A phenylalanine on a strand of bacterial desulfoferrodoxin offers its aromatic ring to a binder, in a site that mixes aliphatic and charged side chains. This protein is our target, and the starting design is a 68-residue minibinder. All structures and binding effects here come from computation rather than measurement, and they may be mistaken.

Target: MRKFYLCKKCGNVVSLLVNGQGTLSCCGEPMEELTANTVDAAVEKHVPSYDVRDNKIVVKVGEVMHPMDEDHYINFVALEYDDTIDIHNFKPGDDPFWIFDYQEGATIYAYCNKHGLWKVDIN

Starting binder: GLEDEEFEAVMDWDGIYVFFSPRYIIVIFVRDGRIDVESSDSNGVPVYEDAERVAMRLLREAERARRR

The two are predicted to dock like this:
């Protein structure tokens, strides 16, 4: 399972390709590990919603559309399965949806730059 | 091509419509009196021929079904 880390000063979000057990720092301080689904914010706008059809996964963030403003938007969605993570980055003004190829047992992530990391497992 | 395929509506979300067929994907954006269409094969390669015609038919059918 991939871990994501945040620098609260600059907004950098990173993940390690290889975990050497060191401490990640950015802007002079340790980075914070993001824990999915723990921020007290609107679940209906943040937890990714999905539909599986014709060997595709249609993902939208969330059941109610999240804002995509310059200072407040869904920065990325990701599909994690087995040893792979497939990431799609958004820009402000994009619509927060994406279509992945279906992967059994995958996890979908969405990251909001104000309200953190969110996830849902594919059933 | 696109006009020979049977599409299934997959998403209707805040003015965004997604339709799938075995070989193609059509996405329709309906906002502020404007309609924009993106269509591709299942590998993401853009398909332009008949895209607007097929998309308009699908949108009308989806809207009619919602109204009954």
């Amino acid at each position: 399972m991939r871990k994501f880390y945040l620098c609260k000063k600059c907004g950098n979000v990173v993940s390690l390709l290889v975990n050497g057990q060191g401490t990640l720092s950015c802007c002079g301080e340790p980075m914070e590990e993001l824990t999915a689904n723990t921020v007290d914010a609107a679940v209906e706008k943040h937890v990714p919603s999905y539909d599986v059809r014709d060997n595709k996964i249609v993902v939208k963030v969330g059941e109610v559309m999240h804002p995509m403003d310059e200072d407040h938007y869904i920065n990325f969605v990701a599909l994690e399965y087995d040893d792979t993570i497939d990431i799609h980055n958004f820009k402000p003004g994009d619509d927060p949806f994406w279509i992945f190829d279906y992967q059994e047992g995958a996890t979908i992530y969405a990251y909001c730059n104000k309200h953190g990391l969110w996830k849902v497992d594919i059933n | 091509g696109l006009e020979d395929e049977e599409f299934e509506a997959v998403m209707d979300w805040d003015g965004i419509y997604v339709f799938f067929s075995p070989r193609y994907i059509i996405v329709i954006f309906v906002r502020d009196g404007r309609i924009d269409v993106e269509s591709s094969d299942s590998n993401g390669v853009p398909v332009y021929e008949d895209a607007e015609r097929v998309a308009m038919r699908l949108l009308r059918e989806a809207e009619r079904a919602r109204r009954r």

That ring, the target's Phe97, touches the binder's Met11, Ile16, Val27 and Phe29. On one side of it, the binder's Trp13 lies against the target's stretch from Lys60 to Met65. On the other, the binder's Val10 and Phe20 meet the target's Arg53 and Val58. Each round makes one or two replacements in the parent, meaning the best design so far.

## Round 1: R31N

With R31N, the binder's predicted affinity for the target falls. Arg31, on the binder's third strand, forms a salt bridge with the target's Asp95. Asparagine is shorter and neutral, so losing that charge pair is a plausible cause, although the variant cannot be placed reliably on the target. The starting design remains the parent.

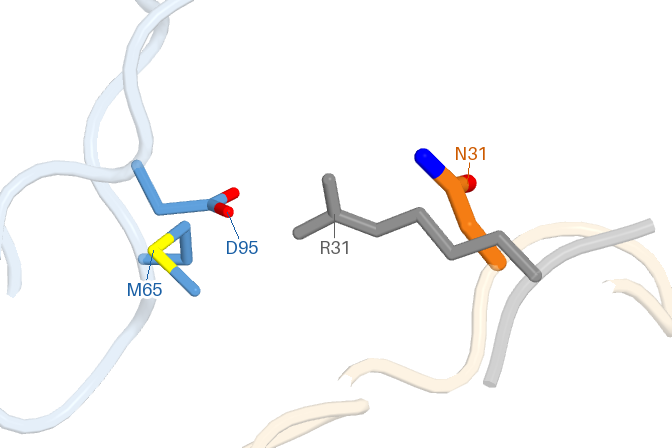
R31N near the target's Met65 and Asp95, with the old side chain in gray, the new one in orange and target residues in blue. Throughout, dashed lines are the polar contacts of just the one model drawn; only those that persist from model to model count as bonds in the text.

## Round 2: F20L and S21T

As for F20L with S21T, this binder is predicted to grip the target far more tightly. On the second strand, Phe20 touches the target's Arg53, Lys56, Val58 and Ile99, whereas Leu20 keeps only Arg53 and Lys56. Binder position 21 grazes the target's Asp54 as either serine or threonine.

Nearby, the binder's Val18 now reaches the target's Val58, and its Pro22 meets the target's Asp54. A smaller leucine may let the sheet settle closer, and threonine may steady the strand, but their contributions cannot be separated. Both replacements enter the new parent.

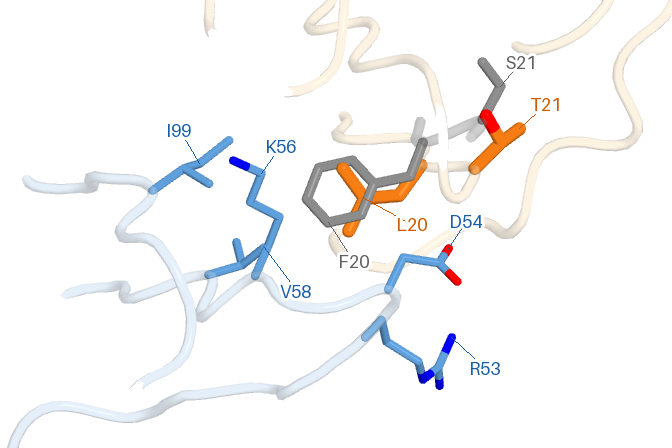
F20L and S21T beside the target's Arg53, Asp54, Lys56, Val58 and Ile99.

## Round 3: W13M

The W13M variant is likely to bind far less avidly than the parent. Trp13, on the binder's first strand, rests against the target's Lys60, Val61, Met65 and Pro96, and hydrogen-bonds to the backbone of Gly62 and Glu63. Methionine retains only Lys60, probably because it has neither the broad face of an indole nor its hydrogen-bond donor. The parent keeps Trp13.

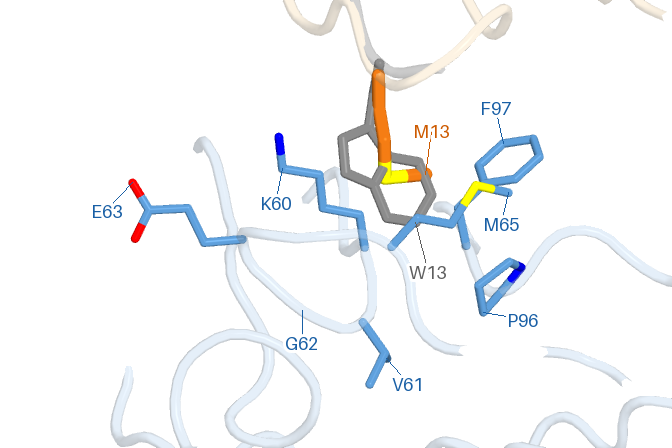
W13M beside the target's Lys60 to Glu63, Met65 and Pro96.

## Round 4: I16Y and F29L

With I16Y and F29L, computed affinity drops sharply. On the second strand, Tyr16 preserves isoleucine's contacts with the target's Asp95 and Phe97 and adds a hydrogen bond to Asp95. On the third, Leu29 gives up phenylalanine's contact with Phe97 and only brushes Asp95. The binder's Trp13 also loses the target's Val61. The lost packing may outweigh the new bond, but either replacement could be responsible, and neither is kept.

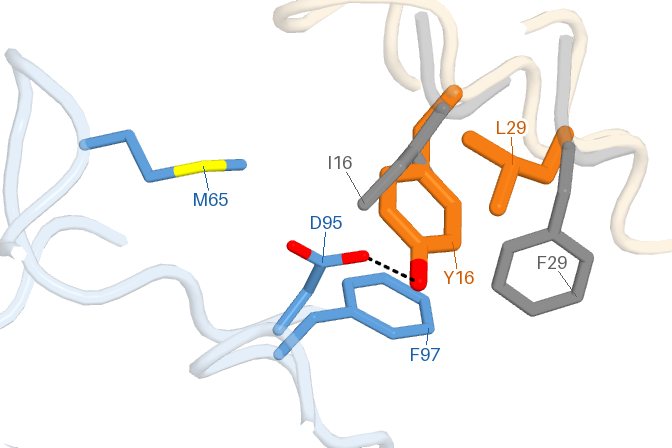
I16Y and F29L near the target's Met65, Asp95 and Phe97.

## Round 5: V10W

Given V10W, the binder is expected to hold the target much more loosely. Valine and tryptophan at this first-strand position touch the same target residues, Asp51, Arg53 and Val58. Elsewhere, the binder's Met11 loses the target's Phe97 and its Leu20 loses the target's Lys56, while its Phe29 picks up the target's Asp95. This suggests that the bulky ring nudges the interface out of alignment. Val10 stays.

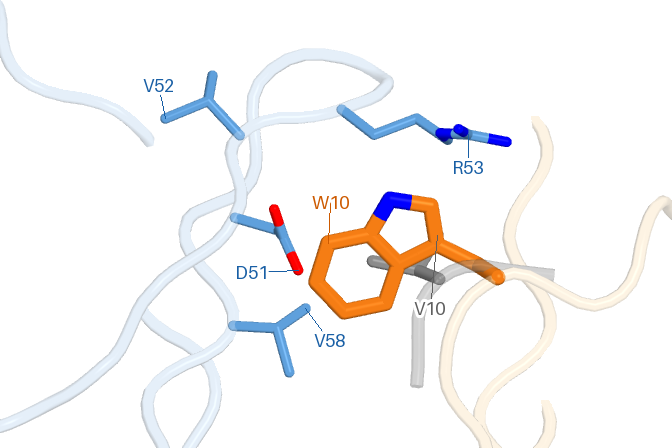
V10W against the target's Asp51, Val52, Arg53 and Val58.

## Round 6: A9Y and R31M

The variant carrying A9Y and R31M is likely to bind much less avidly than the parent. In the parent, first-strand Ala9 makes a backbone hydrogen bond with the target's Arg53, and Arg31 pairs with the target's Asp95. No dependable bound structure emerges for the variant. Methionine cannot maintain a salt bridge, though the tyrosine may carry its own cost. Both are discarded.

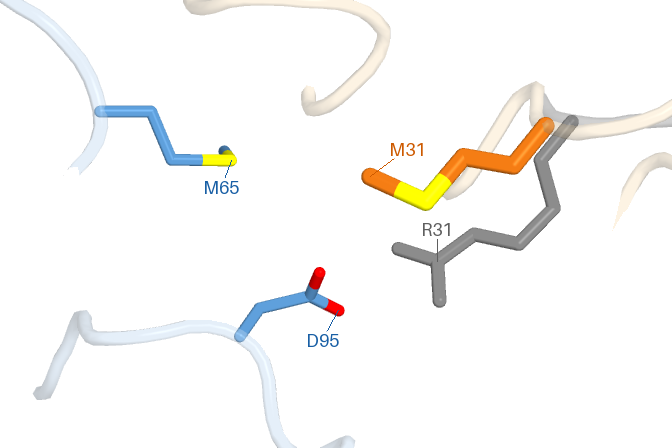
R31M near the target's Met65 and Asp95.

## Round 7: V27L

With V27L, modelled affinity declines. This third-strand position touches the target's Phe97 before and after, so the contacts do not explain the result. Valine's branching next to the backbone generally suits strands better than leucine's shape, which may matter here. The parent is unchanged.

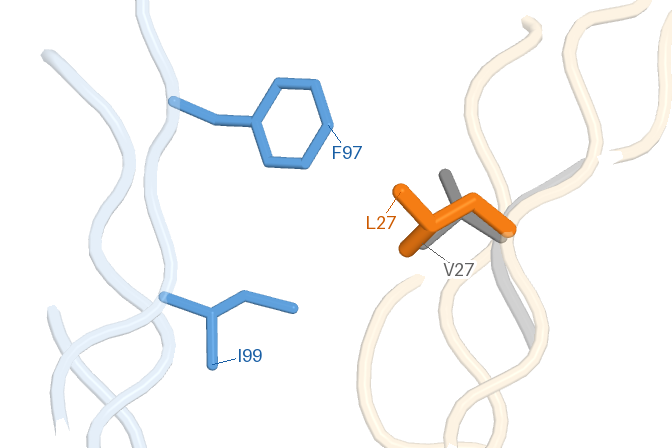
V27L beside the target's Phe97 and Ile99.

## Round 8: W13L

As for W13L, the prediction is much looser binding. The variant's position on the target is uncertain. Leucine is hydrophobic, but it cannot donate tryptophan's hydrogen bonds to the target's backbone and is probably too small to span Lys60, Met65 and Pro96 there. Trp13 is retained.

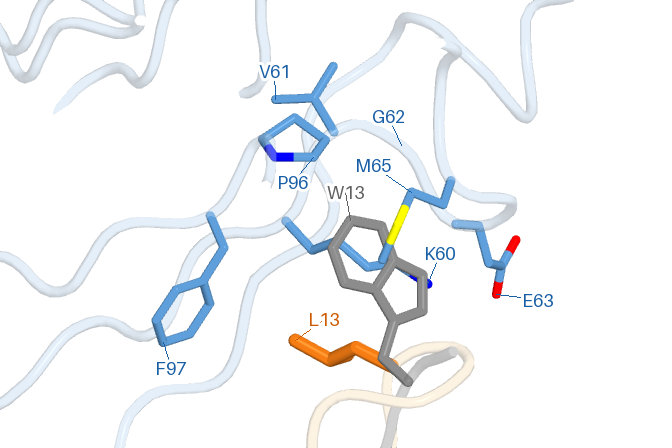
W13L beside the target's Lys60 to Met65, Pro96 and Phe97.

## Round 9: I25D

The I25D variant is expected to bind far less avidly than the parent. Ile25, on the binder's third strand, only skims the target's Lys56 and Ile99, and aspartate keeps just the faint touch on Ile99. So small a contact change hardly explains the loss. Aspartate is a poor strand former and costly to shield from water, either of which might contribute. Ile25 stays.

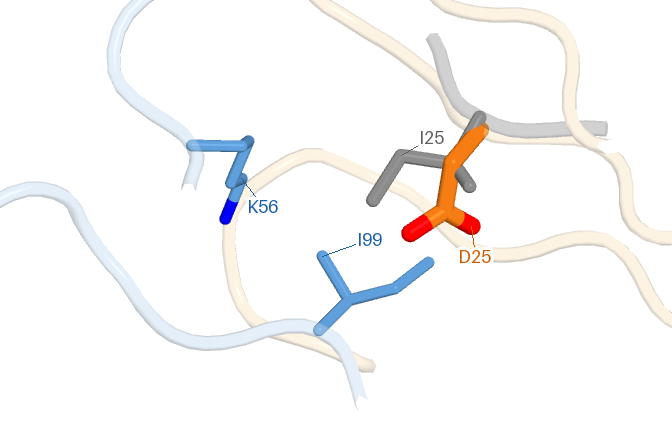
I25D near the target's Lys56 and Ile99.

## Round 10: I16K and S42E

With I16K and S42E, predicted affinity falls steeply. The parent's Ile16 lies against the target's Asp95 and Phe97, while its Ser42, in a loop, makes a backbone hydrogen bond with the target's Lys56. Both new charges look complementary to those neighbors, yet no reliable complex results. Lysine may be a poor cover for the aromatic ring, but the glutamate could also be at fault. Neither is carried forward.

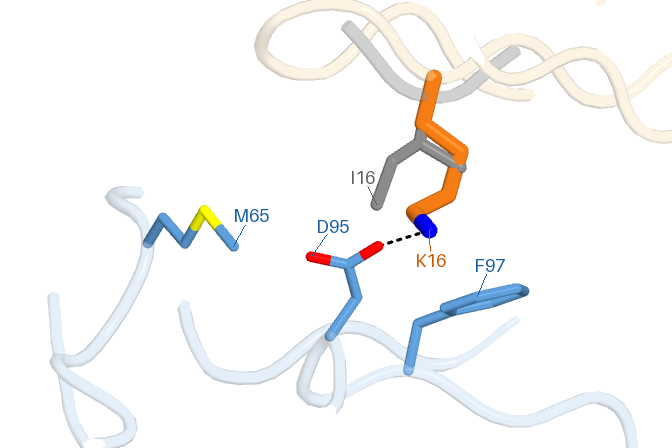
I16K near the target's Met65, Asp95 and Phe97.

## Round 11: W13I

Carrying W13I, the binder is predicted to attach far more loosely. Its new contacts cannot be assigned with confidence. Isoleucine favors strands, but that apparently cannot make up for the indole's packing and its bonds to the target's Gly62 and Glu63. The parent stands.

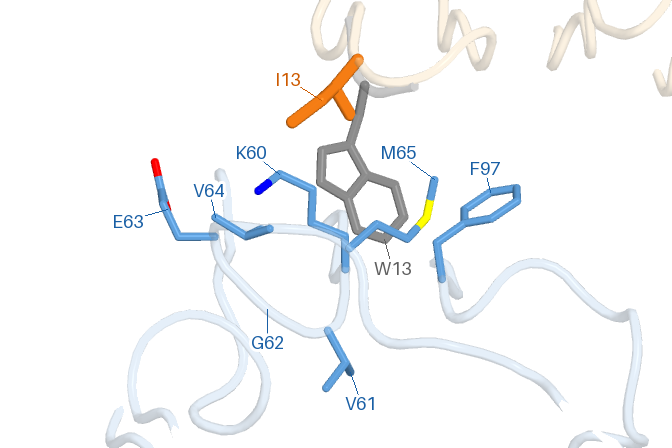
W13I beside the target's Lys60 to Met65 and Phe97.

## Round 12: E8W and W13Y

The variant with E8W and W13Y is likely to bind much less avidly than the parent. On the first strand, Glu8 forms a salt bridge with the target's Arg53, though it also sits near the like-charged Asp54. Tryptophan removes both attraction and repulsion. Tyrosine at binder position 13 offers a ring and a donor, but in a different geometry from the indole. The bound arrangement is uncertain, the blame cannot be divided, and both replacements are dropped.

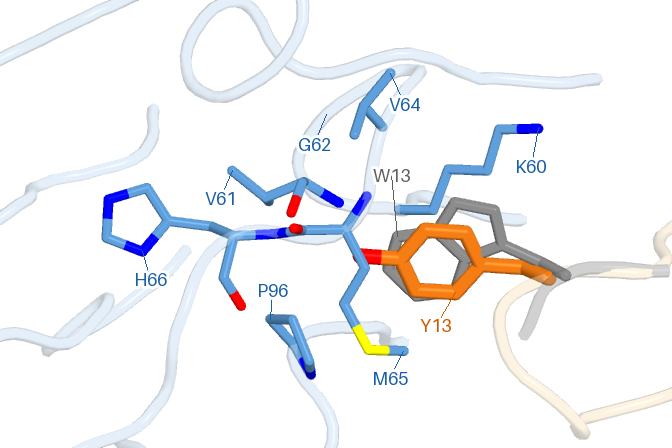
W13Y, with the variant laid onto the earlier design's pose, near the target's Lys60, Gly62, Met65 and Pro96.

## Round 13: W13E

With W13E, computed affinity plunges. No trustworthy placement is found. Glutamate would put a charge where the indole meets the target's Val61, Met65 and Pro96, and its carboxylate cannot donate to backbone carbonyls, so it probably forfeits both kinds of interaction. Trp13 remains.

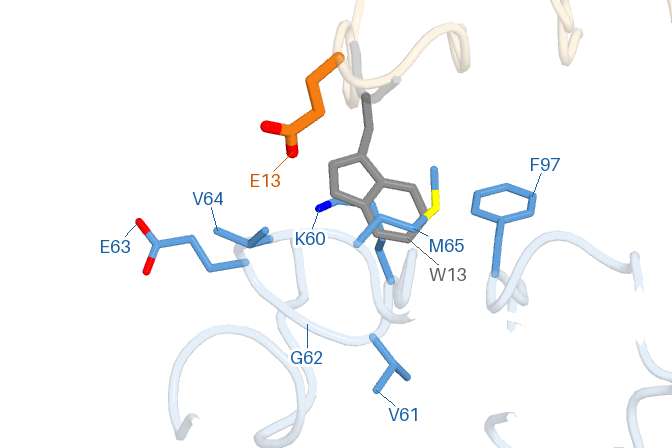
W13E beside the target's Lys60 to Met65 and Phe97.

## Round 14: A9L

As for A9L, the binder is predicted to hold the target more tightly. Ala9 has a backbone hydrogen bond with the target's Arg53, whereas Leu9 makes no persistent target contact, so the contacts leave the gain unexplained. Leucine might stabilize the first strand within the binder's own fold. This variant becomes the parent.

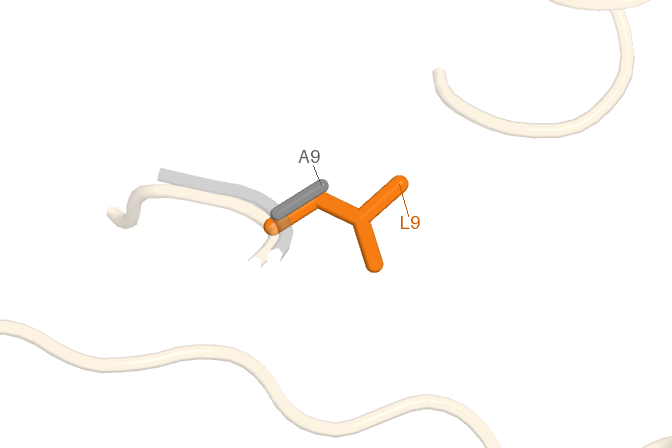
A9L, with no target residue close enough to be drawn.

## Round 15: M11F and R31Y

The variant combining M11F and R31Y is expected to bind far less avidly than the parent. Flexible Met11, on the binder's first strand, fits among the target's Val58, Lys60 and Phe97, where a rigid ring may be awkward. Tyrosine at binder position 31 removes the charge that pairs with the target's Asp95. Either could hurt, and the variant yields no reliable structure to inspect. Neither is kept.

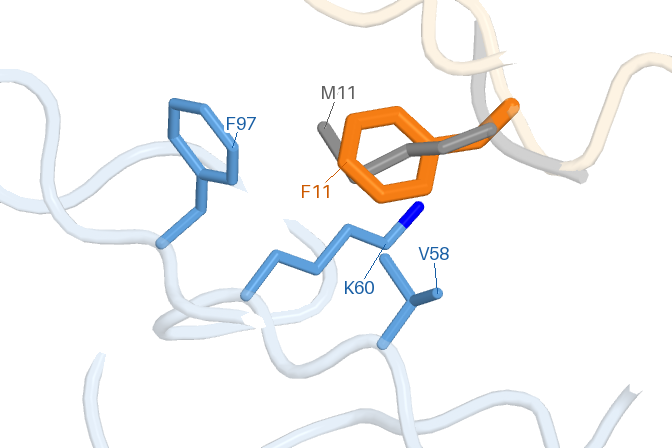
M11F among the target's Val58, Lys60 and Phe97.

## Round 16: I16A and L20F

With I16A and L20F, modelled affinity falls a long way. Alanine is probably too short to cover the target's Asp95 and Phe97 as Ile16 does. Phenylalanine restores bulk where Leu20 meets the target's Arg53 and Lys56, undoing part of round 2. The variant's placement is uncertain, and the pairing again prevents a clean reading of position 20. The parent is retained.

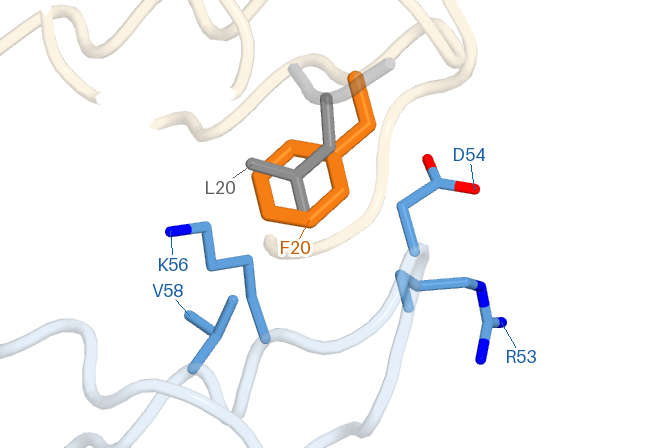
L20F beside the target's Arg53, Asp54, Lys56 and Val58.

## The resulting design

The best design overall carries A9L, F20L and S21T. It is predicted to bind far better than the start, and its interface is modelled with confidence.

Final binder: GLEDEEFELVMDWDGIYVFLTPRYIIVIFVRDGRIDVESSDSNGVPVYEDAERVAMRLLREAERARRR

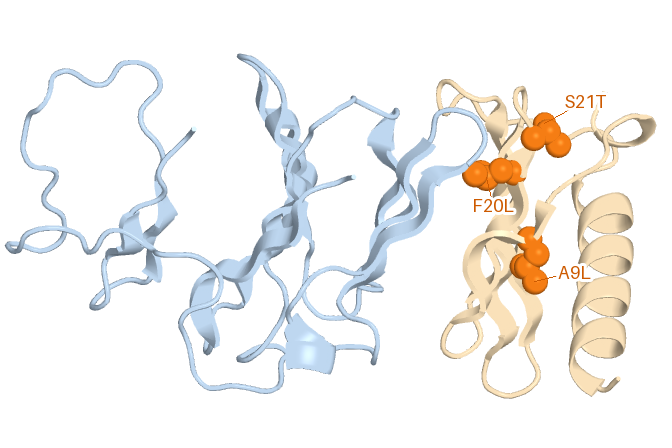
The whole final complex, with the target in pale blue, the binder in pale orange and side chains that differ from the start as orange spheres.

## What this target wants

The predictions favor tryptophan at binder position 13, where it combines broad packing with hydrogen bonds to the target's backbone. Methionine, leucine, isoleucine and glutamate each fare much worse. They also favor arginine at 31, opposite the target's Asp95.

Around the target's Phe97, the preferred design presents a hydrophobic cluster of Met11, Ile16, Val27 and Phe29, although only position 27 is tested alone. Near the target's Arg53, modest side chains are favored: valine at binder position 10, and leucine at 20 together with threonine at 21. Leucine at 9 helps without a steady target contact.

The predictions argue against extra bulk at 10 or 27, aspartate at 25, and giving up the indole at 13 or the positive charge at 31.